Target, a gamma-glutamylcyclotransferase AIG2-like domain-containing protein: MFAIVYGTLKQGHSNNGILKNSKFVVGGVVRGFKLYYAGFPVAAPSEGDCIKVEVWDIGNPENDKTATETLQRLDWLEGYREDAPDGSMYLRKPVTVFTDDGGRVEGQMYVGNSRSWRDFKAMREMGKDETGIYQWP

Starting antibody Fv: VH: QVQLVQSGAEVKKPGSSVKVSCKASGYTFTDYFINWVRQAPGQGLEWMGEILPGYDLLYYNEKFKAKATITADKSTSTAYMELSSLRSEDTAVYYCARIDVRGNLVMDYWGQGTTVTVSS VL: DIQMTQSPSSLSASVGDRVTITCRASQDIFPILNWYQQKPGKAPKLLIYYADNLQSGVPSRFSGSGSGTDFTFTISSLQPEDIATYFCQQNFGATPTFGGGTKVEIK

Predicted complex (target, then binder):
């Protein structure tokens, strides 16, 4: 399973320690999203926009205890409730990453739950880099 | 060694303006939000707005959008907040505080505060 | 804006007492709540972030708990240097907001 991270889980950021038993694979972009800030970075759907991400290999949560524990800690951090997704802070969703080496990978990314973040337009929007891509610094 | 040092106390007449400074040292100024928080007697703490100097990001609490102007000078690592059309209810202590975008996203270091007194 | 209702507004306790302060949010803010200490004439100081994480250098007698709408801050054994006003602060909404504060005194 690939975890796709864009905020405090990135290398050099406060929550990266959750990925201590995981491996960084490659950087890339995810299309169709922009970033907001409301106490945490929040990816939200936005047609025509892109966000900069990191791809991390967490192993196989279905048959590796370490990978299961990593996924549980990610879900805990992101407030994702698999059995009650509507009450979640973020939703864990499949995304395609267009990798920096020119490839593509499929992974799981935590995106803002519109039921929890009721009005993204009222939130503080993050800036873009020189290429027009949203990035958490 | 992280420090936010604010300008000194101000006594102002109604209708005038004041510009409070917040000089940062001991860290990379452009990597941190500078937040402004006011504390008026009897009202507690109120967040006024923030700036991320490295990204030209600037947000205001709607309550203060017409009152305050937040700026930063990257060359001197100094944030500013100007209060316009001062009234007696603007009498308060004004704090700057930083948020590390790579850290826990909390106001971890605060300036000492600047007392602004507006009296006729 | 998310309203934070903090209680009590003041309390008086003896050295060694357990002190408990509560904050209630007007909506679900998950664990995105901080606690600050402010001594007279001083800037606020961060004690606890994300409901239950102790900031570096803060004594272990301070703790926090809660998620959703109801949050608790505890001093396990009140010390003379803990005379201060304590504030909760949510950082989930578009505008950070603070509780009204709790003034803690030693009798």

The starting Fv covered a site made largely of target loops. CDR-H3 lay along the target's His13, Ser14, Trp136 and Pro137, CDR-H1 and CDR-H2 met strand residues Tyr37 and Arg124 to Met126, and the VL loops reached Gly39, Phe40, Gly87 to Met89, Ser116 and Trp117.

All structures and mutation effects here were computed, not measured. Each variant was compared with the template, the best design up to that point. Binder residues are marked VH or VL and numbered sequentially along each chain; unmarked residues are the target's.

## VL Phe30 to tyrosine

VL p.Phe30Tyr, in CDR-L1, ranked about level with the template and was not adopted. The phenylalanine had rested against Gly87, Ser88, Met89 and Ser116. Tyrosine kept all but Gly87 and formed a hydrogen bond to Ser116, while VH Arg102 lost its bond to the Pro137 backbone. Either ring seemed to suit this patch, with no net benefit from the hydroxyl.

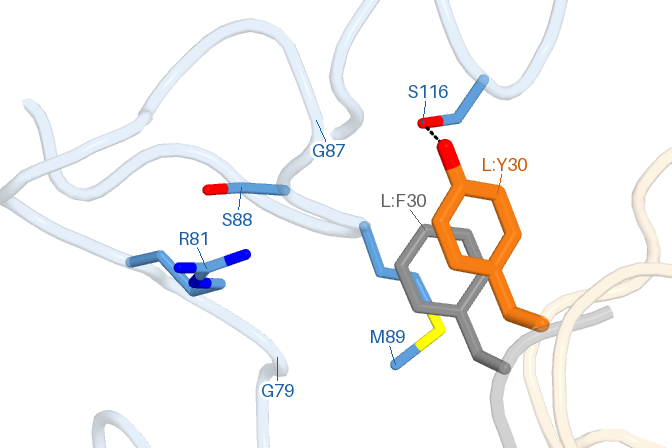
VL p.Phe30Tyr near Gly87, Ser88, Met89 and Ser116, with the old side chain in gray, the new one in orange and target residues in blue. The close-ups each come from a single predicted structure, whose polar contacts are dashed; the text follows the consensus of the predictions, so the two can differ.

## VH Gly103 to arginine

VH p.Gly103Arg, in CDR-H3, was predicted to weaken binding severely. The glycine had hydrogen-bonded to Ser14 through its backbone, but the variant could not be placed reliably on the target, so its contacts were unknown. Glycine allows close approach and unusual backbone angles, and a long charged side chain may have been incompatible with either.

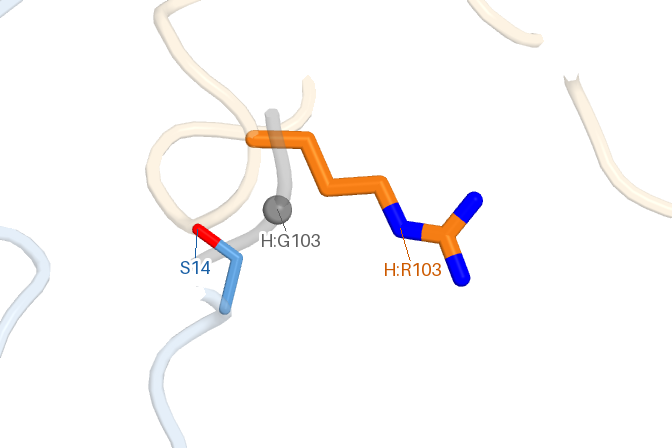
VH p.Gly103Arg, shown with target Ser14.

## VH Glu50 to tyrosine

VH p.Glu50Tyr, in CDR-H2, was computed to be highly unfavorable. The glutamate had lain against Arg124 and formed a salt bridge with it. With tyrosine, the binding mode became uncertain. Removing the arginine's charge partner was a likely cause, although the ring's bulk could also have contributed.

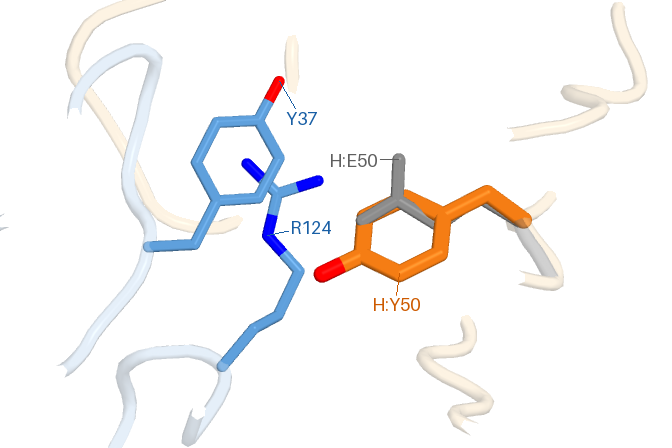
VH p.Glu50Tyr near Tyr37 and Arg124, with the variant superimposed on the earlier design's pose.

## VH Asn104 to histidine

VH p.Asn104His, in CDR-H3, ranked higher and became the template. Asparagine had only grazed Ser14, whereas histidine settled against it, plausibly because the ring offered more surface while remaining polar.

Farther away, VH Tyr55 met Met126, VH Tyr59 met Tyr37, and the VL Ala94 backbone hydrogen-bonded to Arg124. VH Arg102 lost its bond to the Pro137 backbone, and VH Leu105 left Thr8. Some of the benefit may therefore have come from a reseating of the whole Fv.

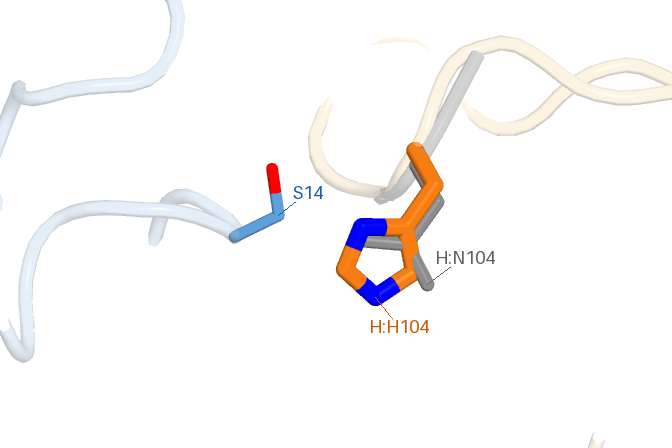
VH p.Asn104His beside target Ser14.

## VH Val101 to phenylalanine

VH p.Val101Phe, in CDR-H3, was expected to reduce affinity sharply. Both residues lay against Trp136 and Pro137 and made a backbone hydrogen bond to Trp136. VH Trp47 gained contact with Arg124 and VL Ala94 with Met123, while VH Tyr55 left Met126. These shifts did not explain so large a drop, though the ring may have crowded the loop.

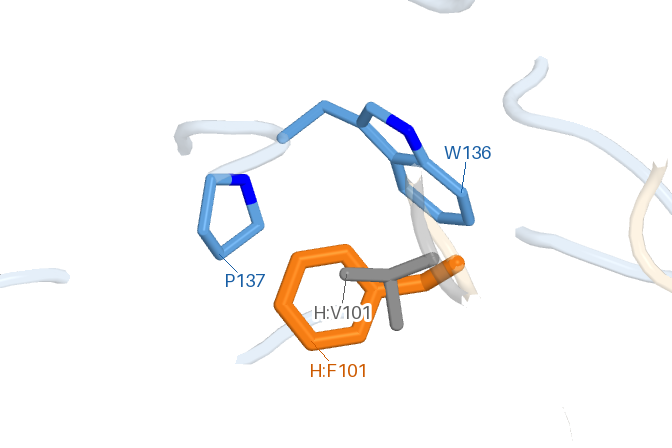
VH p.Val101Phe beside target Trp136 and Pro137.

## VL Ala94 to leucine

With VL p.Ala94Leu, in CDR-L3, the design ranked lower. Leucine reached Ala122 and Met123 but gave up alanine's backbone hydrogen bond to Arg124. VH Glu50 lost a hydrogen bond to Tyr37 and its packing against Arg124, and VH Tyr55 left Met126. New contacts from VH Leu105 to Thr8 and VL Gln27 to Arg118 did not compensate. The larger side chain probably disturbed the arrangement around Arg124.

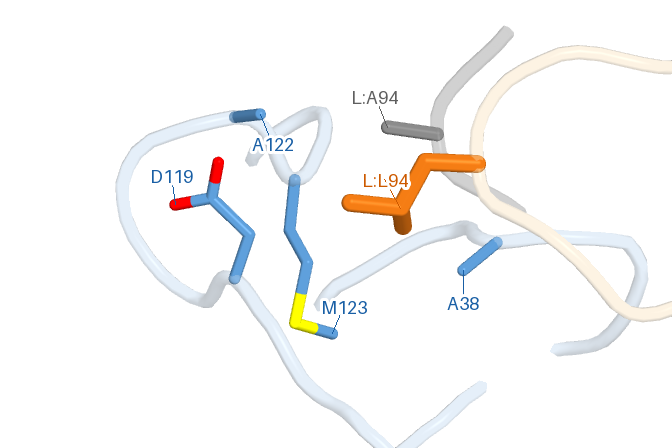
VL p.Ala94Leu near target Ala38, Asp119, Ala122 and Met123.

## VH Phe33 to leucine

VH p.Phe33Leu, in CDR-H1, was computed to be unfavorable. Phenylalanine had sat against Tyr37, which leucine scarcely reached. VH Tyr59 also lost Tyr37, and VH Tyr55 lost Met126. Hydrophobicity alone appeared insufficient here, as the flat ring probably supplied reach and shape that leucine lacked.

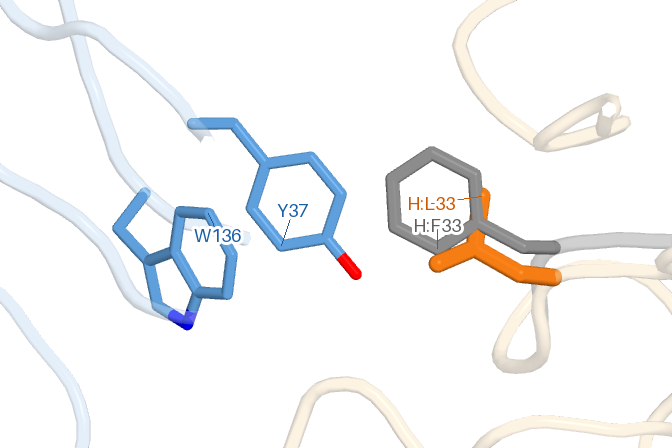
VH p.Phe33Leu near target Tyr37 and Trp136.

## VL Phe30 to leucine

VL p.Phe30Leu was predicted to weaken binding. The template's ring covered Ser88, Met89 and Ser116, but leucine kept only Ser116 and picked up Trp117. VL Ile32 likewise moved from Met89 to Trp117, and VL Asn91 gained a hydrogen bond to Arg124. VH His104 left Ser14 and VH Tyr55 left Met126. Without the ring, CDR-L1 apparently slid off Met89 and shifted the Fv.

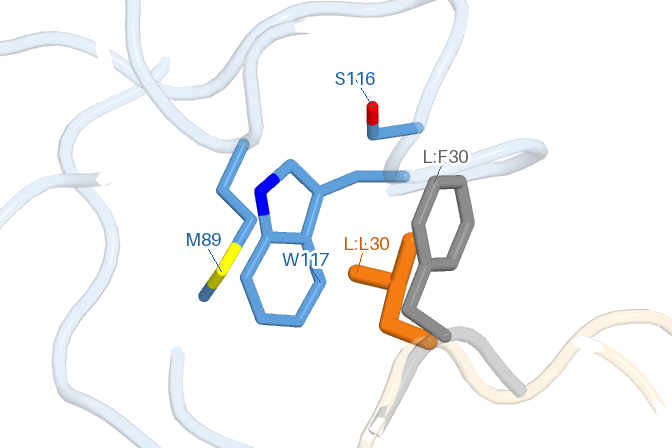
VL p.Phe30Leu near Met89, Ser116 and Trp117, with the old binder superimposed on the new pose.

## VL Tyr50 to arginine

VL p.Tyr50Arg, in CDR-L2, was expected to enhance affinity and was carried into the template. The tyrosine had contacted Phe40 in the starting design, but by now only brushed Gly39. Arginine lay against Phe40, with no changes elsewhere. Its long, flexible side chain probably reached target surface that the rigid ring could not.

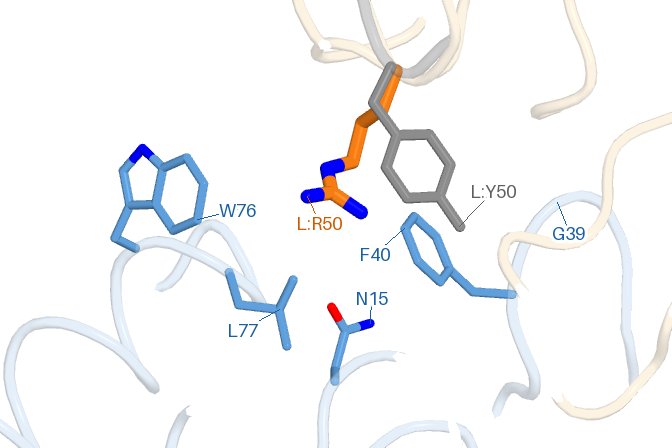
VL p.Tyr50Arg near target Gly39, Phe40, Trp76 and Leu77.

## VL Phe30 to methionine

VL p.Phe30Met ranked lower than the template. Methionine kept Met89 and reached Trp117, but abandoned Gly87, Ser88 and Ser116. VL Ile32 lost Met89 and VL Arg50 lost Phe40, while VH Tyr55 met Asp129 and VL Asn91 bonded to the Ala38 backbone. Taken with the tyrosine and leucine variants, this suggested that the patch favored a broad aromatic face over an aliphatic or flexible chain.

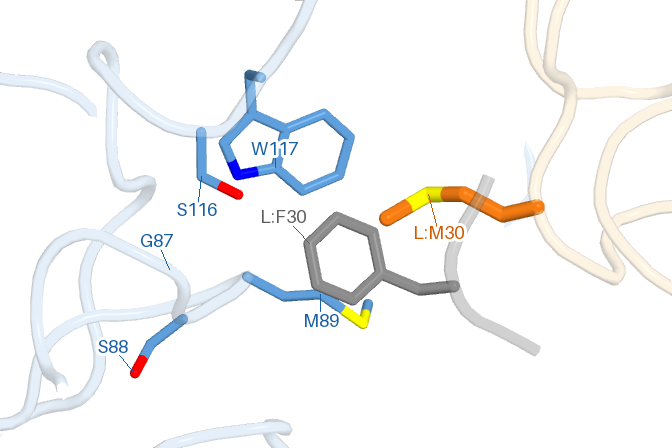
VL p.Phe30Met near target Gly87, Ser88, Met89, Ser116 and Trp117.

## VL Arg50 to serine

For VL p.Arg50Ser, the computed effect was unfavorable. Arginine's contact with Phe40 disappeared, and serine found no lasting partner on the target. Nothing else shifted, which suggested that serine was too short to span the gap, although the loss of charge may also have mattered.

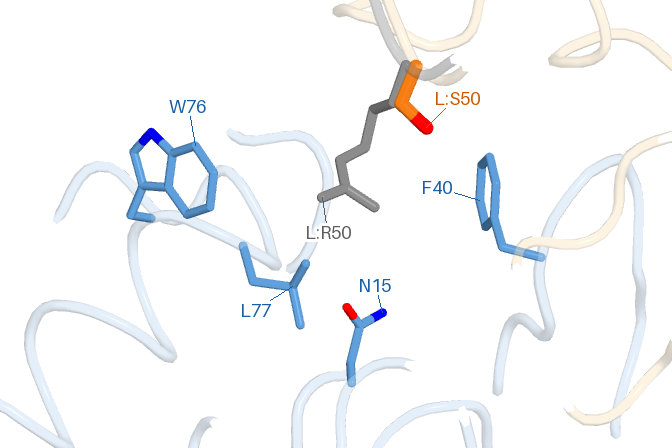
VL p.Arg50Ser near target Asn15, Phe40, Trp76 and Leu77.

## VL Asn91 to isoleucine

VL p.Asn91Ile, in CDR-L3, was expected to reduce affinity. Like asparagine, isoleucine lay against Gly39 and formed a backbone-to-backbone hydrogen bond with it. The losses came at Tyr37, which no longer had its hydrogen bond with VH Glu50 or its contact with VH Tyr59. The branched, nonpolar side chain may have unsettled that region indirectly, but the local contacts did not show how.

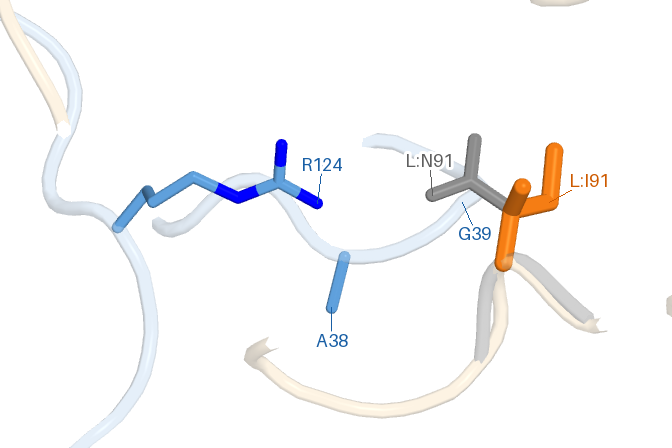
VL p.Asn91Ile near target Ala38, Gly39 and Arg124.

## VH Val101 to proline

VH p.Val101Pro was predicted to strengthen binding, and this variant became the template. Proline retained valine's contacts with Trp136 and Pro137 and its backbone hydrogen bond to Trp136, presumably through the carbonyl, since proline has no amide hydrogen. VH Phe33 gained Trp136 and VL Phe92 gained Phe40, while VL Arg50 left Phe40 and VL Pro96 left Arg124.

Valine, phenylalanine and proline all touched the same target residues, so contacts at this position could not account for their order. Proline may have steadied CDR-H3 without the bulk of phenylalanine.

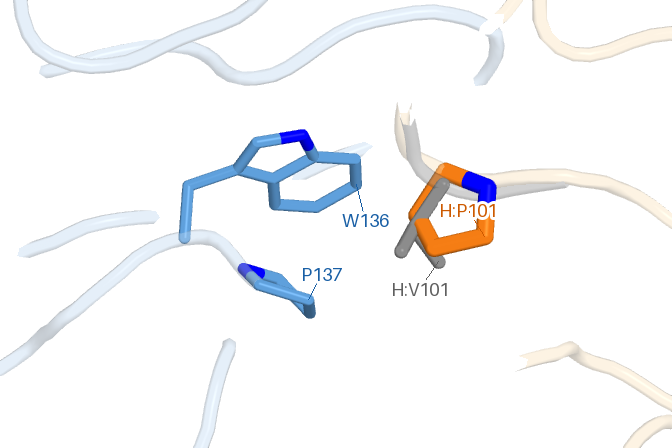
VH p.Val101Pro beside target Trp136 and Pro137.

## VL Arg50 to tyrosine

VL p.Arg50Tyr, which restored the starting residue, ranked lower and was not kept. In this template, arginine lay against Leu77 and hydrogen-bonded to its backbone, whereas tyrosine again only skimmed Gly39. Arginine had thus outranked tyrosine whether it touched Phe40 or Leu77, which pointed to reach and flexibility more than to any single partner.

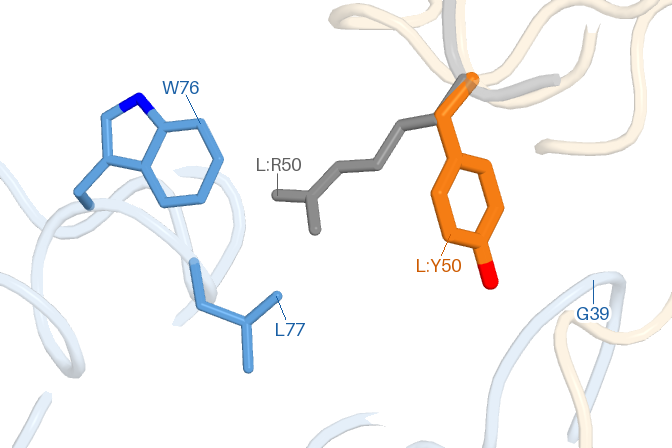
VL p.Arg50Tyr near target Gly39, Trp76 and Leu77.

## The resulting design

The best design carried VH p.Val101Pro, VH p.Asn104His and VL p.Tyr50Arg. It ranked far higher than the starting Fv, and its interface was predicted with confidence. VH His104 was no longer a clear contact in this complex, so its contribution may have been indirect.

Final sequence: VH: QVQLVQSGAEVKKPGSSVKVSCKASGYTFTDYFINWVRQAPGQGLEWMGEILPGYDLLYYNEKFKAKATITADKSTSTAYMELSSLRSEDTAVYYCARIDPRGHLVMDYWGQGTTVTVSS VL: DIQMTQSPSSLSASVGDRVTITCRASQDIFPILNWYQQKPGKAPKLLIYRADNLQSGVPSRFSGSGSGTDFTFTISSLQPEDIATYFCQQNFGATPTFGGGTKVEIK

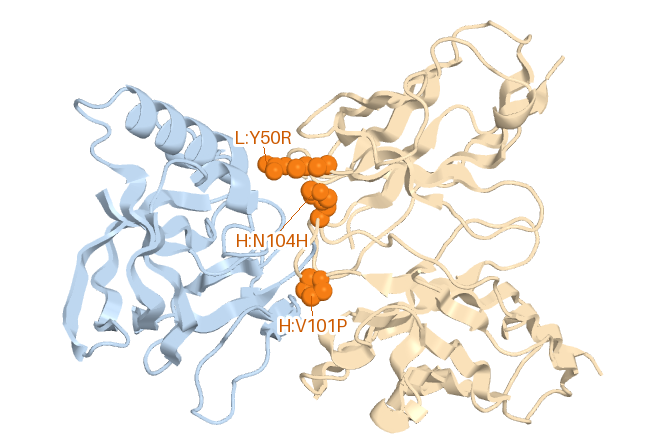
The whole final complex, with the target in pale blue, the binder in pale orange and side chains that differ from the start as orange spheres.

## What the predictions favored

Around the target's Tyr37 and Arg124, the predictions favored an acidic side chain at VH position 50 and an aromatic ring at VH 33, supported by VH Tyr59. Nearby, a small alanine at VL 94 and a polar asparagine at VL 91 were preferred to larger or more hydrophobic replacements.

Along Ser14, Trp136 and Pro137, they favored a CDR-H3 that bound through its backbone, with compact proline at VH 101, glycine at VH 103 and histidine at VH 104. The patch formed by Ser88, Met89 and Ser116 suited phenylalanine or tyrosine at VL 30, and the gap toward Phe40 and Leu77 suited a long, flexible arginine at VL 50. VH Leu105, VL Ile32 and VL Phe92 covered Phe40 in the final model but were never varied.

The changes to avoid most were large side chains at VH 101 or 103 and replacing the salt-bridging VH Glu50 with an aromatic residue. Giving up the rings at VH 33 or VL 30, or the arginine at VL 50, carried smaller predicted costs.